# Substitutions in a minibinder against an actinomycete MazG domain

The starting design was an 89-residue, three-helix minibinder, modelled with its first and third helices lying against a largely helical surface of the target. That target was an NTP pyrophosphohydrolase MazG putative catalytic core domain-containing protein from Actinomycetes, possibly represented here by a single domain.

Target sequence: MTSTPAEDSALWATARRSAAALDAANGTGPHETALRLIKLSEEVGEVHQAYIGMTGQNPRKGVTHDRSDVAAELCDVIITAATALHLFTDDPAGALEEHARRVGRRVTEWAPRSQSGA

Starting binder sequence: PTEAEAKKNLADALELLALQGEFYAATQKYRADKAAGDPNADKKYRKWLEKQKKKVEKLLKKASKKDKRLRGAIKKSIKQIEEFLDLIQ

In silico complex, binder last:
Amino acid sequence: MTSTPAEDSALWATARRSAAALDAANGTGPHETALRLIKLSEEVGEVHQAYIGMTGQNPRKGVTHDRSDVAAELCDVIITAATALHLFTDDPAGALEEHARRVGRRVTEWAPRSQSGA
Amino acid sequence: PTEAEAKKNLADALELLALQGEFYAATQKYRADKAAGDPNADKKYRKWLEKQKKKVEKLLKKASKKDKRLRGAIKKSIKQIEEFLDLIQ
Repeated sequence: MTSTPAEDSALWATARRSAAALDAANGTGPHETALRLIKLSEEVGEVHQAYIGMTGQNPRKGVTHDRSDVAAELCDVIITAATALHLFTDDPAGALEEHARRVGRRVTEWAPRSQSGA
Repeated sequence: PTEAEAKKNLADALELLALQGEFYAATQKYRADKAAGDPNADKKYRKWLEKQKKKVEKLLKKASKKDKRLRGAIKKSIKQIEEFLDLIQ
């Protein structure tokens, strides 16, 4: 049997391995669930810190981060969310794919159509 | 852990999760205040962050010593608030 591209991606392979390791070490009870969601909040905070650091908003410190730092923290958010999603569905990759299609239909409905010939 | 200990550990973890939600909301308000040109945005956010740090420190004091993973997460939250204070000035 062959896997779908989403199931073979580095994102989902890493998230699946991370979730399995956490499950083996800590179980999947409510306390562990809270801790995985807490980690997601921590990663979002890192995005904020990196962006603030990129703007040079603290003149004593100057510019302390660049766009690649922000990109890396956003990747950490995505991986952490994908890991936590394993607690809430038996098909995390499928759930995200379906949700992404739904969001994509909404964006198409809101965005002005481009002119022909683009 | 006993049933009572487990319920307390969960309650403390959920408290940290709620405090993180407040942190996110306050950070979004700060960004909006800066974009609006509020000259007091930095001062208000710094004051809020100092208050938030005290709340998280209080949670650390009451969290079970046996709940090492939660205590680690609380300490990271305190450090993150300190880093934001350092960045914002």

On binder helix 1, Leu10, Leu16 and Leu17 covered a nonpolar stretch formed by target Pro30, Leu37 and Ile38, while Tyr24 and Thr27 met target His48. Binder helix 3 ran from target Leu35 past the acidic Glu42 and Glu46 to Gln49 and Ile52, and the binder's C-terminus reached the target loop around Asn58.

All structures were computed, and each outcome came from comparing predicted interfaces rather than from measurement. Every step was made on the best design up to that point, called the baseline, and only improvements were carried forward.

## 1. F23Y and F84N

Binder Phe23 had no stable target contact, whereas Phe84 lay against target Gly45, His48, Gln49 and Ile52. The pair of substitutions made no appreciable difference to predicted complex formation. Neither new residue engaged the target steadily, and binder Glu83 lost its hydrogen bond to target Gln49. The contacts did not explain why these losses were tolerated.

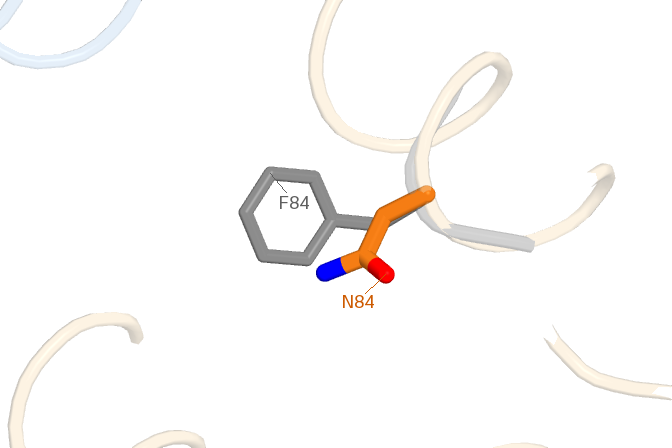
F84N, with the old binder overlaid on the new pose, the old side chain gray and the new one orange; target residues, blue in close-ups, are too distant to appear here. Each close-up shows one of several predicted models, with close polar atoms joined by dashes; the description keeps to bonds found in a majority of the models.

## 2. Q80M

Gln80, on binder helix 3, touched target Gly45 and hydrogen-bonded to Glu46 and the backbone of Glu42. Set against the baseline, the Q80M variant was predicted to be an equivalent binder. Methionine rested on target Gly45, Glu46 and Gln49, and this broader packing may have offset the lost hydrogen bonds.

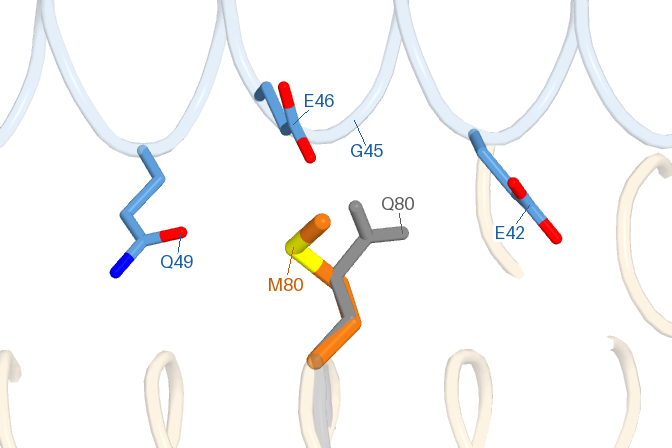
Q80M beside target Glu42, Gly45, Glu46 and Gln49.

## 3. D67E and F84V

Asp67, in a binder loop, hydrogen-bonded to target His31, and binder Phe84 covered the target patch from Gly45 to Ile52. Judged against the baseline, the double variant's predicted hold was looser. It could not be placed reliably on the target, so no new contacts could be assigned and neither substitution could be singled out.

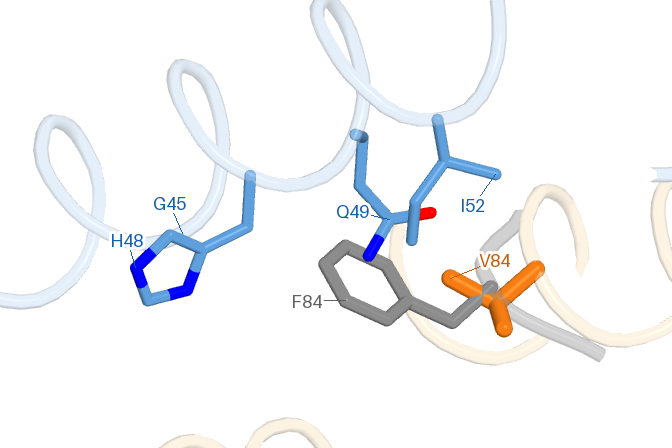
F84V with target Gly45, His48, Gln49 and Ile52.

## 4. A73H and E83K

On binder helix 3, Ala73 only grazed target Ile38 and Glu42, while Glu83 hydrogen-bonded to target Gln49 but sat near the like-charged Glu46. The predicted consequence for complex formation was a gain, and both substitutions entered the baseline. His73 packed against target Ile38 and Glu42 and hydrogen-bonded to the latter; Lys83 leaned on target Gln49. Filling a gap and relieving charge repulsion could each have helped, but the two were not tested separately.

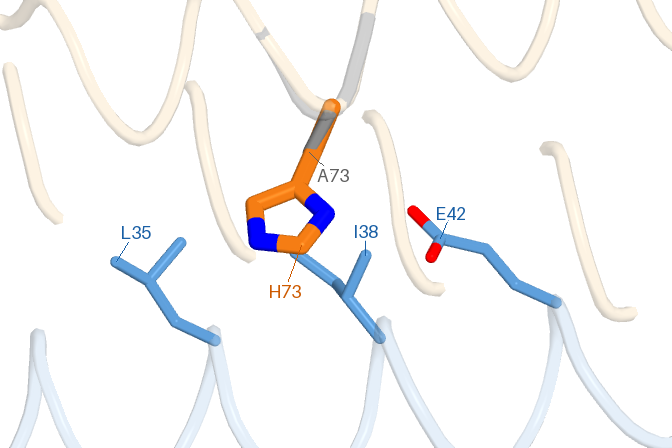
A73H among target Leu35, Ile38 and Glu42.

## 5. L17K

Leu17, on binder helix 1, contacted target Leu37 and Ile38. The L17K variant was computed to bind about as well as the new baseline. Lysine kept both contacts, probably through its long aliphatic stem, and hydrogen-bonded to target Ser41. Binder Gln20 lost its own bond to that serine, suggesting an exchange with little net benefit.

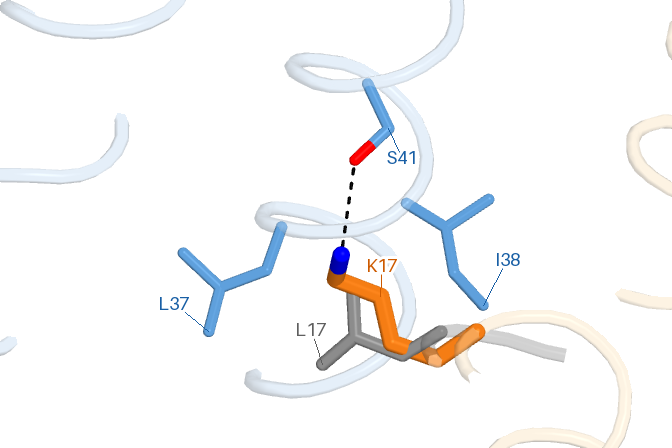
L17K next to target Leu37, Ile38 and Ser41.

## 6. Q20I

Gln20, midway along binder helix 1, packed against target Ile38 and Ser41 and hydrogen-bonded to both, reaching Ile38 through its backbone. The Q20I variant's modelled hold was far looser than the baseline's. Isoleucine retained the packing without the hydrogen bonds, and more distant contacts with target His48, Tyr51 and Ile52 disappeared. Its rigid, β-branched shape may have disturbed the seating of the helix.

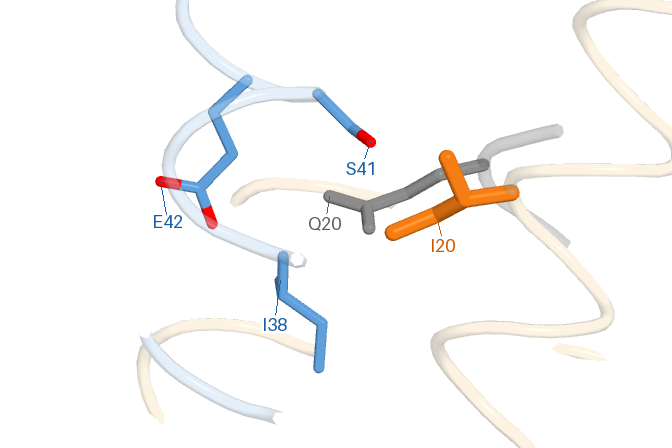
Q20I facing target Ile38, Ser41 and Glu42.

## 7. D42N

Asp42 lay on binder helix 2, with no lasting target contact. For predicted complex formation, D42N brought a gain, and it was carried forward. Asn42 hydrogen-bonded to target Gln57, as did binder Lys34, while binder Tyr30 reached target Ile52 and binder Arg31 bonded to target His48. Unlike a carboxylate, the neutral amide can donate hydrogen bonds, which may have helped this end settle against the target loop.

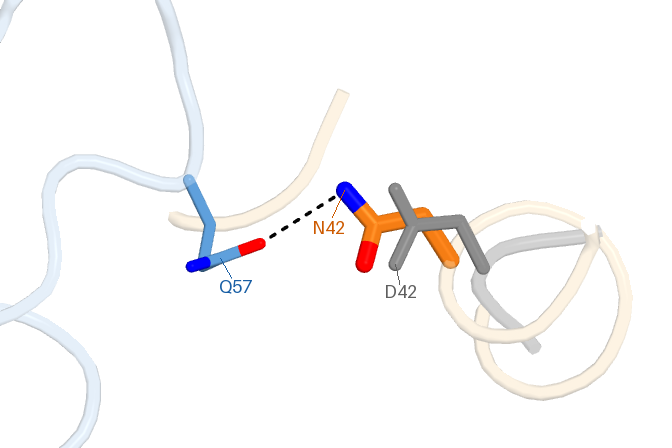
D42N with target Gln57.

## 8. F84N

In the updated baseline, binder Phe84 rested on target His48, Gln49 and Ile52. Set against that design, the F84N variant was a weaker predicted binder. Asparagine offered only a hydrogen bond to target Gln49, and binder Gln80 lost contacts with target Gly45 and Glu46. Lost aromatic packing was a plausible cause, although the neutral result alongside F23Y in step 1 suggested that the cost depended on the surrounding sequence.

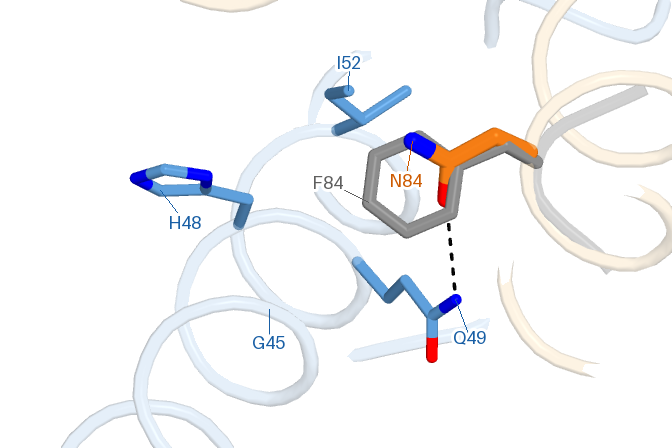
F84N opposite target Gly45, His48, Gln49 and Ile52.

## 9. R31V and R69E

Arg31, on binder helix 1, touched target His48 and Tyr51, hydrogen-bonding to the former. Arg69, on helix 3, contacted target Asn26 and Leu35 and formed a salt bridge with Glu32. The double variant was expected to hold the target more loosely than the baseline did. Val31 fell out of steady contact, and Glu69 brought a negative charge near target Glu32. Either the lost packing or the repulsion could have been responsible.

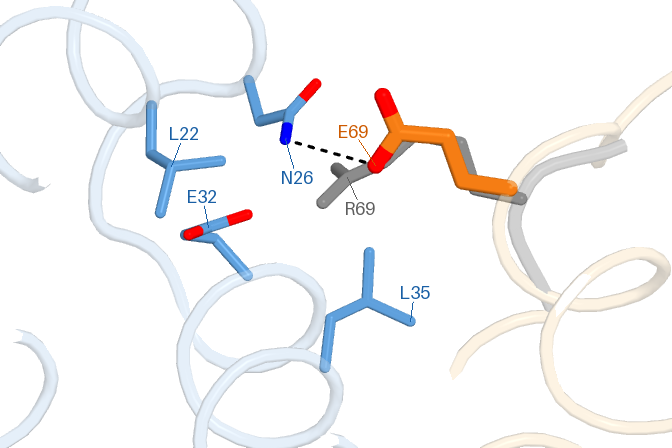
R69E among target Leu22, Asn26, Glu32 and Leu35.

## 10. L10S

Leu10, early in binder helix 1, sat against target Pro30. The computed effect of L10S on complex formation was a large loss. Serine merely brushed target His31, and new hydrogen bonds elsewhere along the helix did not compensate. A small polar group probably could not replace leucine's hydrophobic cover over the proline ring.

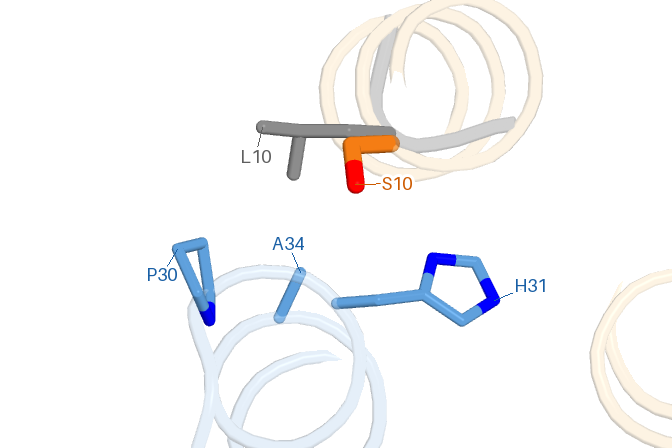
L10S near target Pro30, His31 and Ala34.

## 11. A13I

Ala13, on binder helix 1, made only glancing contact with target His31, Ala34, Leu35 and Ile38. Relative to the baseline, the A13I variant was predicted to be a far weaker binder. Isoleucine pressed against all four residues, but binder Gln20 lost its bond to the target backbone and binder Leu70 left target Leu35. The added bulk may have wedged the helices apart.

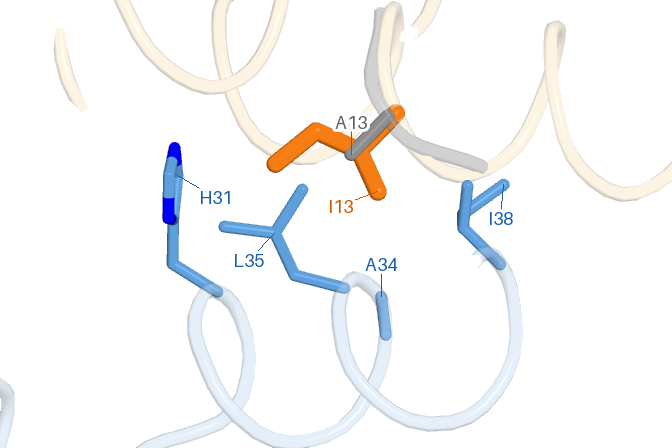
A13I with target His31, Ala34, Leu35 and Ile38.

## 12. Q28M

Gln28, farther along binder helix 1, scarcely reached target His48. Judged against the baseline, the Q28M variant's predicted grip was looser. Methionine packed against that histidine, and binder Tyr24 gained contacts with target Ser41, so the contacts offered no clear reason for the decline.

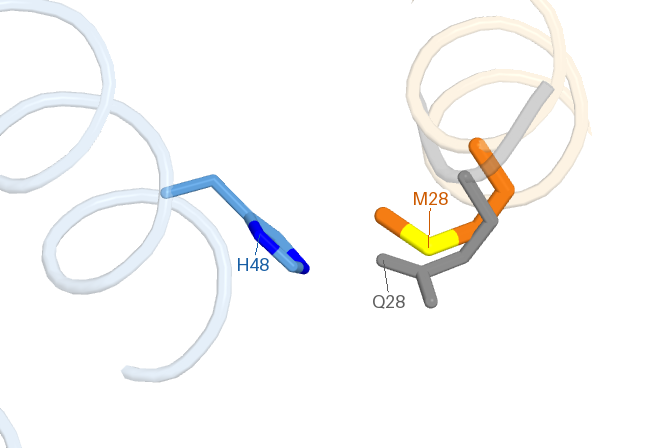
Q28M beside target His48.

## 13. Q89R

The binder's terminal Gln89 touched target Asn58 and shared a backbone-to-backbone hydrogen bond with target Gln57. Q89R left modelled complex formation essentially unchanged. Arginine preserved both contacts, although it approached the like-charged target Arg60. An attachment made through the backbone probably depended little on the side chain.

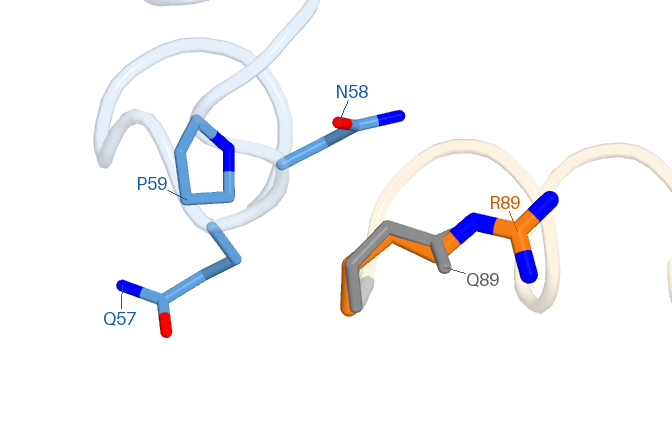
Q89R alongside target Gln57, Asn58 and Pro59.

## 14. L10N

This step again replaced binder Leu10, the partner of target Pro30. The L10N variant was computed to bind much more weakly than the baseline. Asparagine still reached the proline, but binder Tyr30 left target Ile52 and binder Arg31 lost its bond to target His48. Together with L10S, this suggested that the contact needed to be hydrophobic.

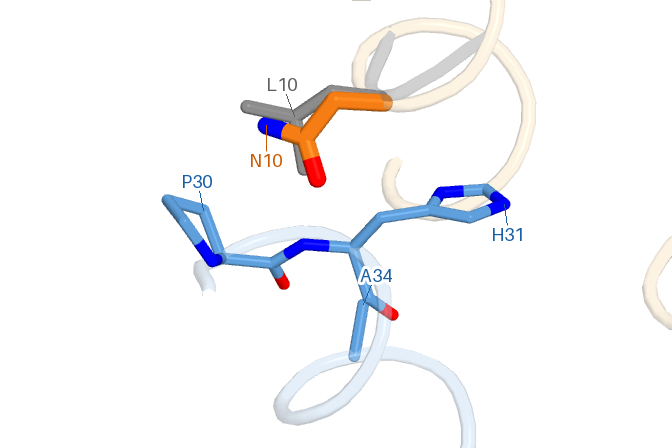
L10N near target Pro30, His31 and Ala34.

## 15. R31H and L70W

Binder Arg31 engaged target His48 and Tyr51, while Leu70, on helix 3, lay against target Leu35. With both replaced, the predicted hold was far looser than the baseline's. The new histidine bonded to target His48 and touched Tyr51 and Ile52. Trp70 still met target Leu35, but its binder neighbours Asp67 and Arg69 lost their hydrogen bonds to the target. Crowding by tryptophan was plausible, though neither substitution was isolated.

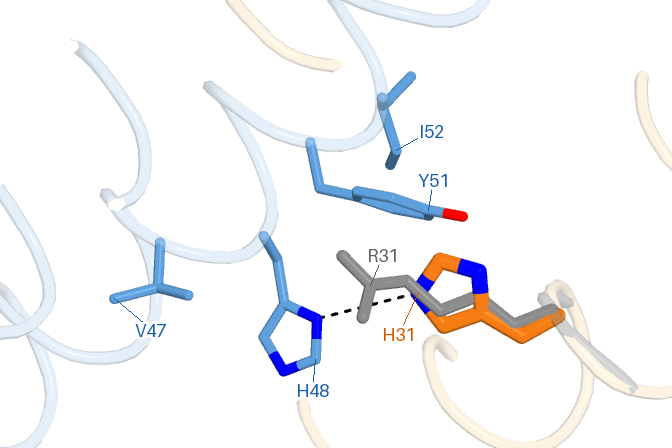
R31H with target Val47, His48, Tyr51 and Ile52.

## 16. Q20M

Binder Gln20 now contacted target Ile38 and Ser41, with a hydrogen bond to the Ile38 backbone. Q20M made no real difference to predicted complex formation. Methionine gave up that bond but extended the packing to target Glu42. This tolerance suggested that isoleucine's branching, more than the missing hydrogen bonds, lay behind the loss in step 6.

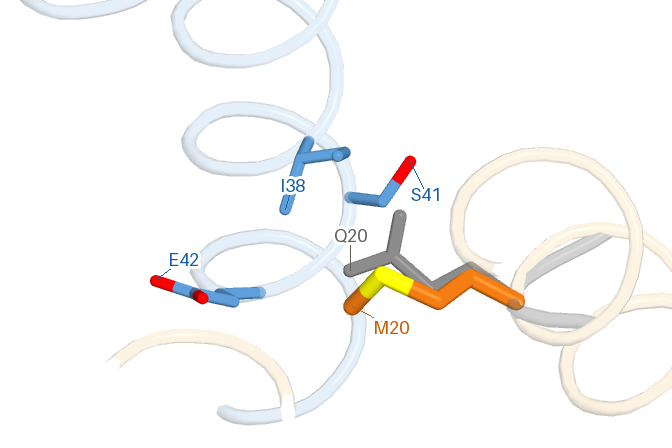
Q20M facing target Ile38, Ser41 and Glu42.

## 17. K51G

Lys51, on binder helix 2, had no consistent partner on the target. Set against the baseline, the K51G variant was an equivalent binder in the prediction. Glycine likewise made no stable contact, which probably explained the result despite its tendency to destabilize helices.

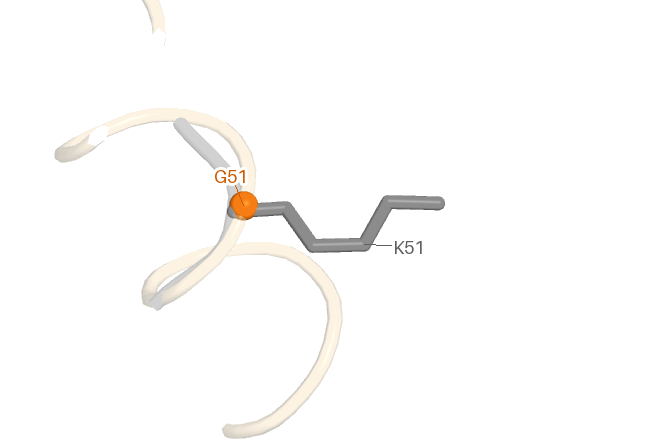
K51G, with no target residue near enough to be drawn.

## 18. R31F

Binder Arg31, which lay against target His48 and Tyr51 and hydrogen-bonded to the histidine, was here replaced alone. Judged against the baseline, the R31F variant's predicted hold was firmer, and the substitution was kept. Phenylalanine covered target His48, Tyr51 and Ile52, and binder Leu87 gained contact with target Gly53. The ring probably suited this aromatic and aliphatic patch well enough to outweigh the loss of arginine's hydrogen bond and of the one from binder Tyr30 to target Gln57.

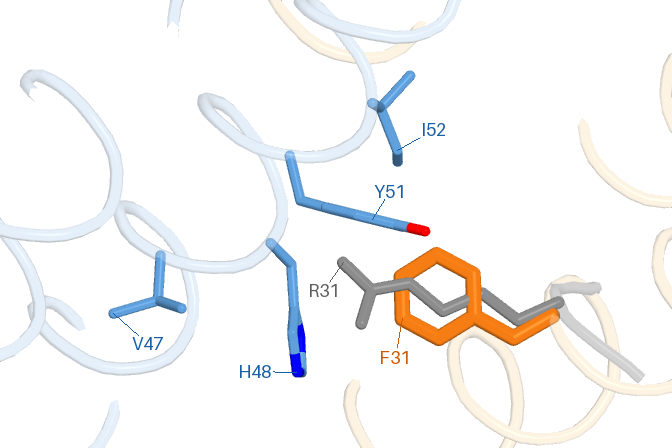
R31F with target Val47, His48, Tyr51 and Ile52.

## The final design

The best design carried R31F, D42N, A73H and E83K. Its interface was modelled with confidence, and its predicted binding ranked far above that of the start.

Final binder sequence: PTEAEAKKNLADALELLALQGEFYAATQKYFADKAAGDPNANKKYRKWLEKQKKKVEKLLKKASKKDKRLRGHIKKSIKQIEKFLDLIQ

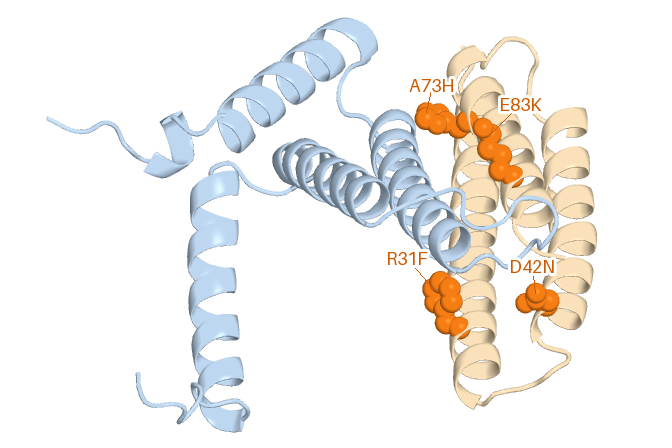
The whole final complex, with the target pale blue, the binder pale orange and the side chains that differ from the start shown as orange spheres.

## What the predictions favored for this target

The predictions favored hydrophobic cover at both ends of the interface. At one end, binder Leu10 lay over target Pro30, with a small alanine at binder position 13 apparently allowing close approach. At the other, binder Phe31 and, less consistently, Phe84 supplied aromatic packing around target His48 and Ile52.

Between these patches, the acidic target Glu42 and Glu46 were better matched by binder His73 and Lys83, taken together, than by alanine and glutamate. Binder positions 20 and 80 accepted either glutamine or methionine, both long and flexible, whereas position 28 preferred glutamine. At the edge, a neutral amide at binder position 42 suited target Gln57.

The predictions argued most strongly against polar residues at binder position 10 and bulky, β-branched isoleucine at positions 13 and 20. On the less certain evidence of paired substitutions, they also disfavored tryptophan at binder position 70 and acidic side chains facing target Glu32 or Glu46.